Designing a minibinder for a Bacteroidota acyltransferase

How does a small helical protein take hold of a surface made mostly of loops and strands? That is the problem posed by this site on an acyltransferase from Bacteroidota. It mixes glycines, alanines and larger hydrophobic residues with polar and charged groups. A binder has to cover the greasy parts while offering partners to any polar atoms it takes away from water.

Here is the target sequence, which may be one domain of the protein: MLKLCKKKFQSFADTAEIRPGVYVVGCSKISIGNRVAIRPGSMIHGMSDNLTTSIIIEDDVLLGSGVHMYVSNHCYDNPDIPIYDQGHYPSEPIIIRKGAWLGANVIVLPGVEIGANTVVAAGAVVTKSLPAKVVAGGVPAKIIKTIQNFQAENKG

And here is the starting minibinder, 92 residues long: MSVLEALKMAGITPEQFAEIALREMKKMAKGDPDDPSNPPGFTKEDIREIMKIFFLDLAAEFGIKNPEEYLDDPEKMVEIMEKILKELEAAQ

Backbone model:
């Protein structure tokens, strides 16, 4: 199991915490903000031949256990051979905006942006970008409700 | 394209996804707001609403008939997903 090396990231903020047991591929293409927490079992696949930055995880983002992020999918144009053997489409970037929370075993597909302070329920498959300040869930993930601000403790 | 087909392109088979889905549904059926899988501030009611949505989506992907009949029975929804996984494993 590869040890995580902060120096190999494109950007890795001093206060970010990636727990042991997180698998990261393509670190040089991944930017990690302040106070980001990534729990064990998560797999962050940012390897890309066509992107300068493939995955951006902004400040205050929490990734639950077993979260998967992929910036490219296998090709499927030839029905006569297994999908695994057909290679990959060009990478599409993933962006997780400030303060978003992704529940356990959430899967984020290529090209998805998750808006600021959005909550993604456990087990969801995010196939399309989500706006800020919503709760989303399901397969594919869809907006369930908007998040109302909590005025009593709304301090930075 | 279906979500299962999109997942296969990312290297996740329907069987693997069904295993993940079952694991998460079992947690939702317990309805514990303190489960670390849940975002802070989720209530038991939020967890139940998420489970209903999740089950209906899975029913569409896996072909479950009359899924609305089971929405007030979390243990039955889990049981149905267990059967789906068993069928997927047997289909080879």

Every structure and every effect on binding described here comes from computation, with no experiment behind it. We make each variant from the best design so far, which we call the template, and judge it against that template.

We begin with L7F, which is predicted to bind more weakly. Leu7, in the binder's first helix, rests against the target's Ile107 and Val125. With phenylalanine there, the binder cannot be placed reliably, so we have no new contacts to read. The edit keeps the position hydrophobic, which suggests that the trouble is the size or shape of the ring.

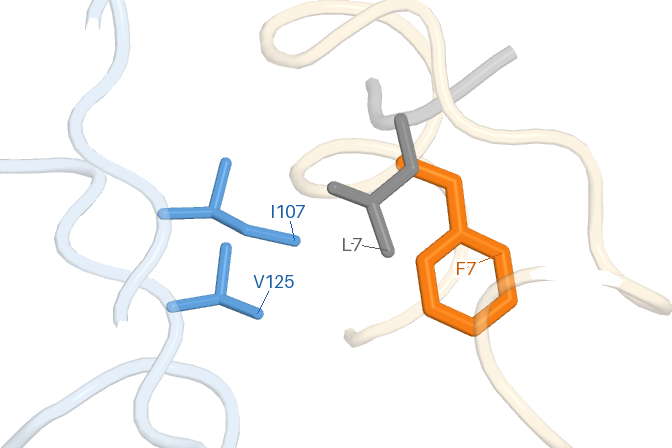
L7F laid onto the template's pose, with the old side chain in gray, the new one in orange, and target Ile107 and Val125 in blue. Each close-up shows one of several predicted models, with close polar atoms joined by dashes; the text counts only contacts that most of the models share.

With L58N, in the third helix, predicted binding is weaker. The binder's Leu58 has no lasting contact with the target, and the variant's position on the target is uncertain, so contacts do not explain this result. Perhaps asparagine, which is polar and a poorer helix former than leucine, unsettles the binder's own fold.

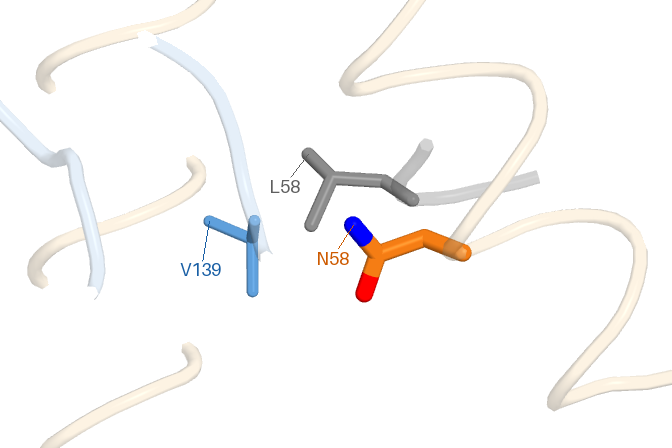
The L58N edit, shown with target Val139.

M28P, in the second helix, is predicted to bind more weakly. The binder's Met28 only grazes the target's Ala122, so there is little direct contact to lose, yet the variant has no dependable bound structure. Proline lacks the backbone NH that a helix uses for hydrogen bonding, and a distorted helix is a plausible cause.

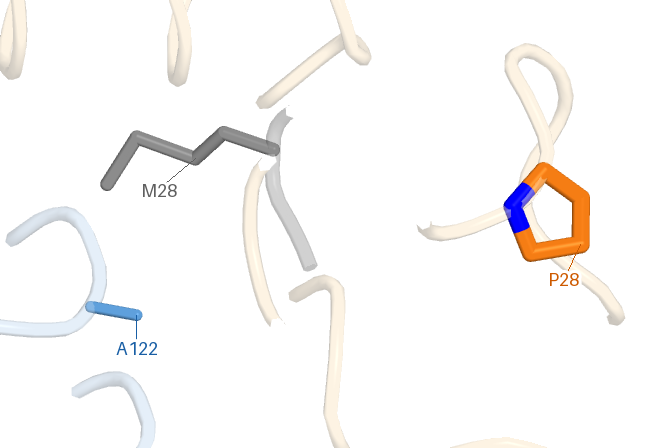
M28P superimposed on the template's pose, beside target Ala122.

Back in the first helix, L7H gives weaker predicted binding. Leucine's contact with target Ile107 and Val125 gives way to a complex too uncertain to interpret. Histidine is more polar than phenylalanine, but both are flat, rigid rings. We can infer that this patch prefers a branched aliphatic side chain.

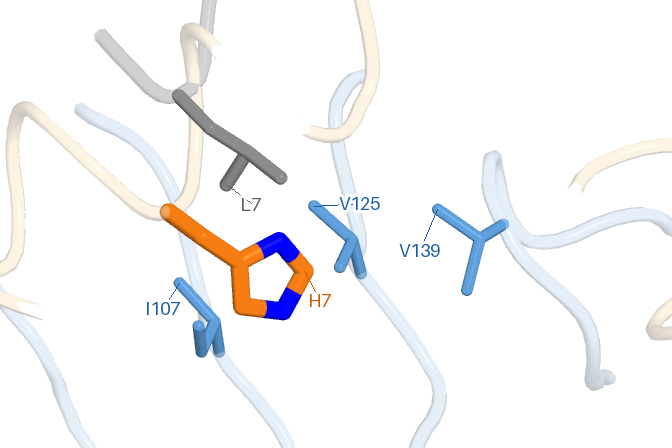
The L7H edit, with target Ile107, Val125 and Val139.

Now take M9G, also in the first helix, which is predicted to bind far more tightly. The binder's Met9 lies against target Asn73 and Tyr76, and its backbone hydrogen bonds to the backbone of target His74. Gly9 gives up the side-chain packing and keeps the hydrogen bond.

Lost contacts alone do not explain a gain. One possibility is that methionine crowds this target loop, while glycine, with no side chain and more freedom in its backbone angles, lets the main chains meet more comfortably. The M9G variant becomes our template.

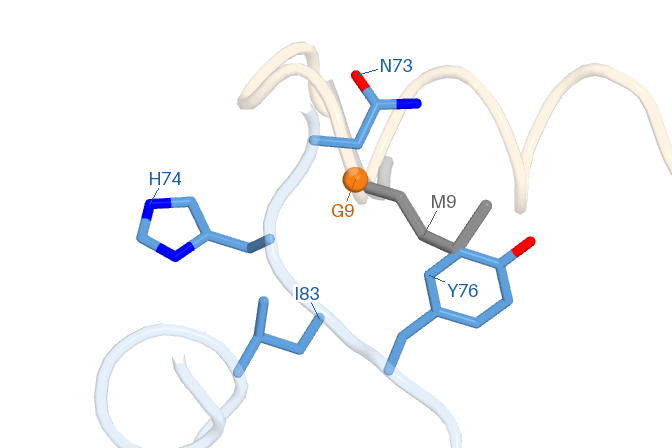
The M9G edit, with target Asn73, His74, Tyr76 and Ile83.

K44E reverses a charge in the third helix, and the variant is predicted to bind more weakly. Neither lysine nor glutamate at this position holds a steady contact with the target, so the interface offers no direct explanation. Longer-range electrostatics, or interactions within the binder, may be responsible.

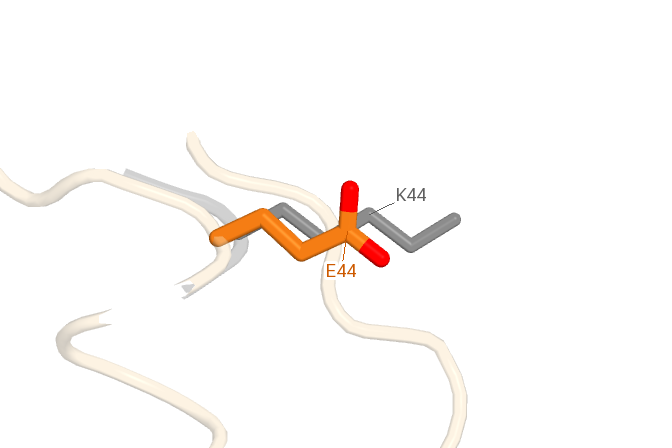
The K44E edit, with no target residue near enough to be drawn.

For F17M, in the second helix, the prediction is weaker binding. In the template, the binder's Phe17 spans target Ile107, Val125 and Val139, whereas methionine reaches only Val139. Both side chains are hydrophobic, but the broad ring seems to bridge this patch in a way that a narrow, flexible chain cannot.

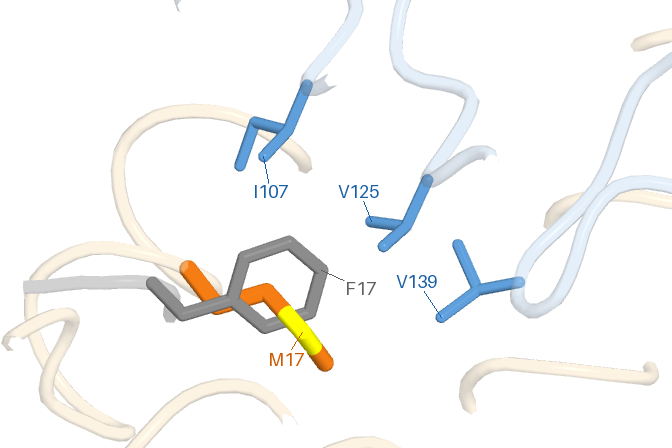
The F17M edit, with target Ile107, Val125 and Val139.

R23E, further along that helix, leaves predicted binding essentially unchanged. The binder's Arg23 just brushes target Asn105, and glutamate does the same. A position so loosely engaged appears to tolerate either charge. With nothing gained, the template keeps its arginine.

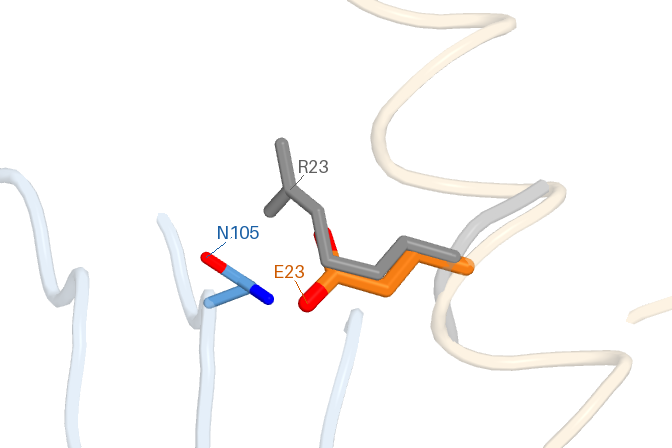
The R23E edit, shown with target Asn105.

We move to the loop between the second and third helices with F42K, which is predicted to bind far more weakly. The binder's Phe42 sits against target Val135, and with lysine no trustworthy arrangement of the complex emerges. Burying a charge against valine is costly, and losing the ring may also deprive the loop of a hydrophobic anchor.

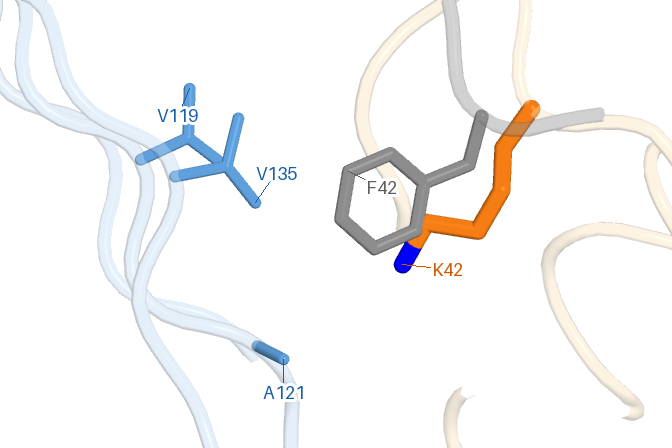
The F42K edit, with target Val119, Ala121 and Val135.

D57N turns an acid in the third helix into its amide, and predicted binding becomes far weaker. The binder's Asp57 forms a salt bridge with target Lys142, lies against target Val139 and hydrogen bonds to that valine's backbone. The variant cannot be positioned with confidence. Asparagine is nearly the same size and can still accept a hydrogen bond, so the missing negative charge is the likeliest cause.

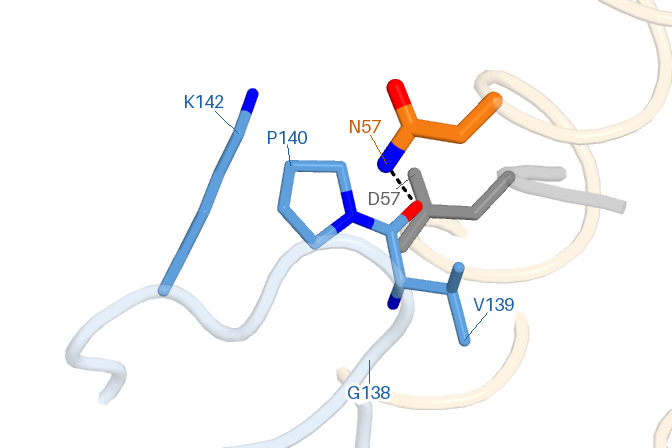
The D57N edit, with target Gly138, Val139, Pro140 and Lys142.

Earlier in the same helix, D46W is predicted to bind far more weakly. The binder's Asp46 pairs with target Lys145 in a salt bridge, while the tryptophan variant has no well-defined place on the target. Losing the ion pair probably matters, but this edit also adds a great deal of bulk, and we cannot separate those effects.

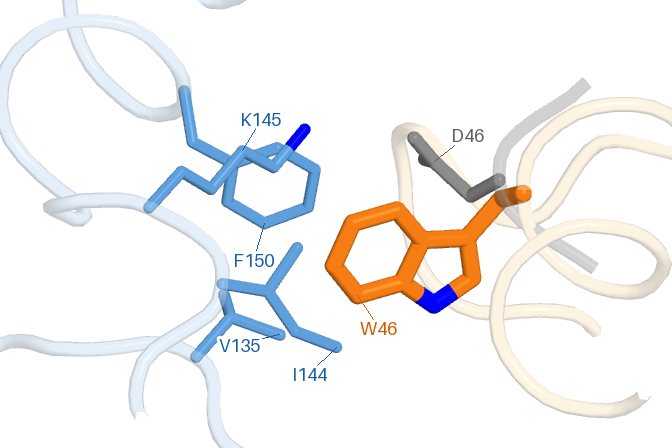
D46W overlaid on the template's pose, with target Val135, Ile144, Lys145 and Phe150.

L7F returns, now on the template that carries Gly9, and is predicted to bind far more weakly. The template's Leu7 still meets target Ile107 and Val125, and phenylalanine again leaves the binding geometry unresolved. The apparent preference for leucine over this ring therefore holds with either methionine or glycine at binder position 9.

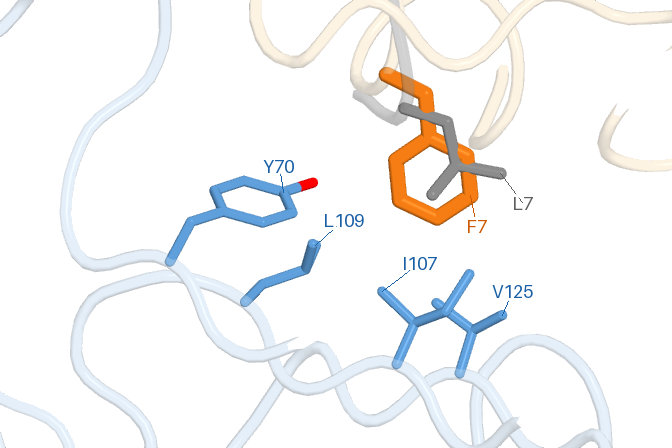
L7F on the Gly9 template, with target Tyr70, Ile107, Leu109 and Val125.

With I53Y, in the third helix, the computed result is much weaker binding. The binder's Ile53 leans on target Ile144, one aliphatic side chain against another, but tyrosine keeps no consistent contact with the target. Its longer, rigid side chain and polar tip probably cannot fit the same space. A bigger residue does not necessarily bury more surface.

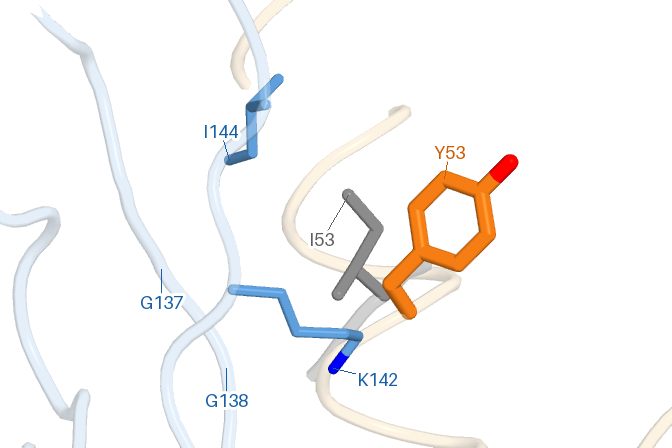
The I53Y edit, with target Gly137, Gly138, Lys142 and Ile144.

S37D, in the loop after the second helix, is predicted to bind more tightly. The binder's Ser37 only skims target Gly103, Ala104 and Ala122. Aspartate makes a salt bridge with target Arg39, hydrogen bonds to target Ser65 and settles against Ala104. Elsewhere, the binder's Glu24 loses touch with target Gly123.

The likely lesson is that a carboxylate can use polar partners that the short, neutral serine leaves unengaged. We carry S37D forward, so the template now contains M9G+S37D.

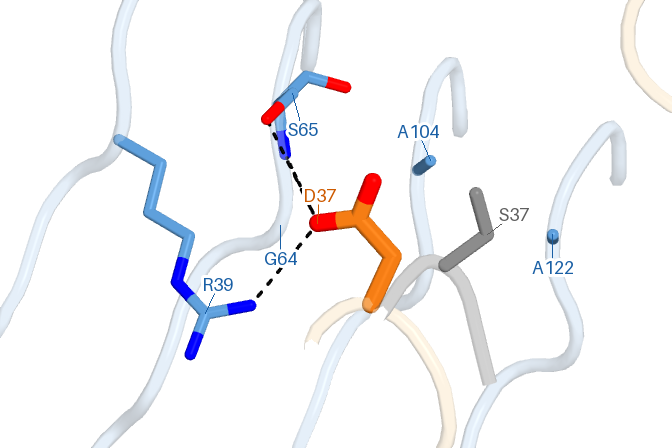
The S37D edit, with target Arg39, Gly64, Ser65, Ala104 and Ala122.

In the same loop, F42I makes predicted binding far weaker. In this template the binder's Phe42 covers target Val119 and Val135, and isoleucine has no stable hold on the target. Binder Glu24 regains its contact with target Gly123, which evidently does not compensate. Taken with F42K, this suggests that being hydrophobic is not enough here, and that the position needs the reach and flat face of the ring.

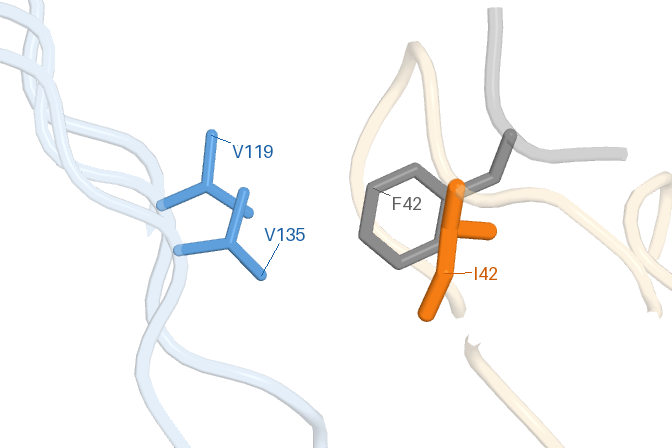
The F42I edit, with target Val119 and Val135.

A10S adds a hydroxyl in the first helix and is predicted to bind more weakly. The binder's Ala10 touches target Tyr70. Serine keeps that contact and adds a hydrogen bond to target Asn73, and binder Glu24 picks up target Gly123 as well. However, target Arg39 loses both its salt bridge with binder Asp37 and its hydrogen bond to the backbone of binder Pro36. Those losses may outweigh the local gain, so a new hydrogen bond has to be judged along with the rest of the interface.

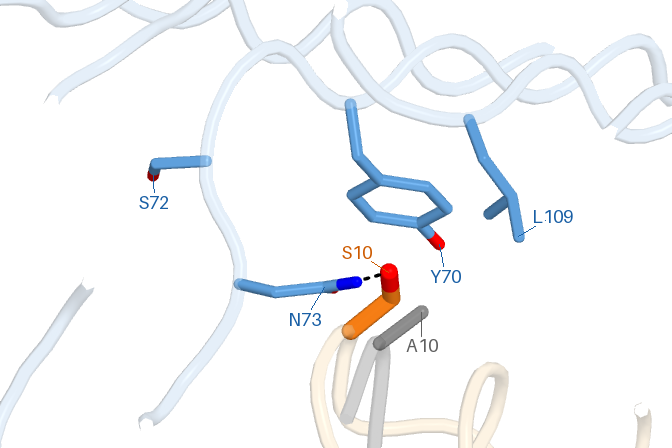
The A10S edit, with target Tyr70, Ser72, Asn73 and Leu109.

I20R, in the second helix, is predicted to bind more tightly. The binder's Ile20 simply rests on target Asn105. Arginine hydrogen bonds to the backbone of target Gly66 and Asn105 and to target His68, while lying along His68, Asn105 and Ile107. The contact between binder Glu24 and target Gly123 also returns.

Arginine seems suited to this mixed surface because its hydrocarbon stem can pack while its guanidinium group donates hydrogen bonds, which isoleucine's side chain cannot do. We keep this edit.

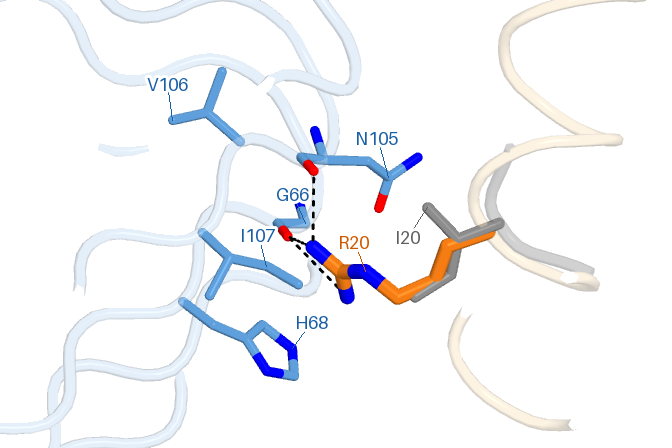
The I20R edit, with target Gly66, His68, Asn105, Val106 and Ile107.

The best design overall is therefore M9G+I20R+S37D. It is predicted to bind far more tightly than the starting minibinder, and its interface is modelled with confidence.

Here is its sequence: MSVLEALKGAGITPEQFAERALREMKKMAKGDPDDPDNPPGFTKEDIREIMKIFFLDLAAEFGIKNPEEYLDDPEKMVEIMEKILKELEAAQ

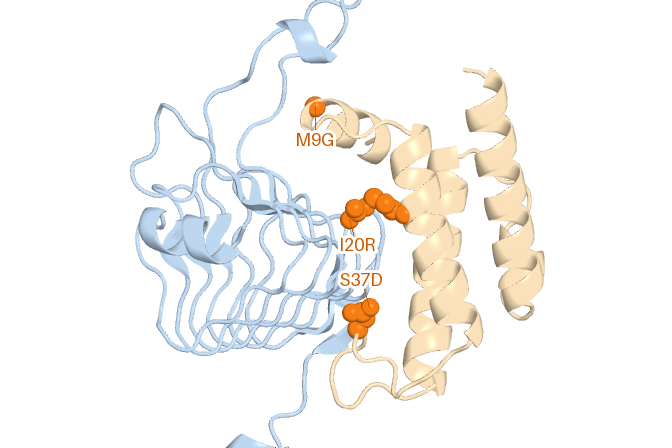
The whole final complex, with the target in pale blue, the binder in pale orange and the side chains that differ from the start as orange spheres.

So what does this target want from a binder? The predictions favor closely fitted hydrophobic side chains over the target's Ile107, Val125 and Val139, with leucine at binder position 7 and a phenylalanine ring at 17. The binder's Val3, Ile12 and Phe54 also cover that patch, although no variant tests them. Further along the interface, the predictions favor binder Phe42 against target Val119 and Val135, and the aliphatic binder Ile53 against target Ile144.

Around that packing, they favor polar groups with definite partners. Aspartates at binder positions 37, 46 and 57 meet the target's Arg39, Lys145 and Lys142, respectively. Position 20 does better with arginine, a long hydrogen-bond donor that reaches the target's backbone, and position 9 does better with glycine, where the binder's main chain pairs with that of target His74.

As for what to avoid in the binder, the predictions argue against rings at positions 7 and 53, against giving up the rings at 17 and 42, and against removing the acids that face the target's lysines. They also disfavor serine at 10, proline at 28, glutamate at 44 and asparagine at 58, so even positions with little or no target contact need care. What they favor is keeping the hydrophobic fit intact, leaving room where the backbones meet, and supplying partners for the polar groups alongside.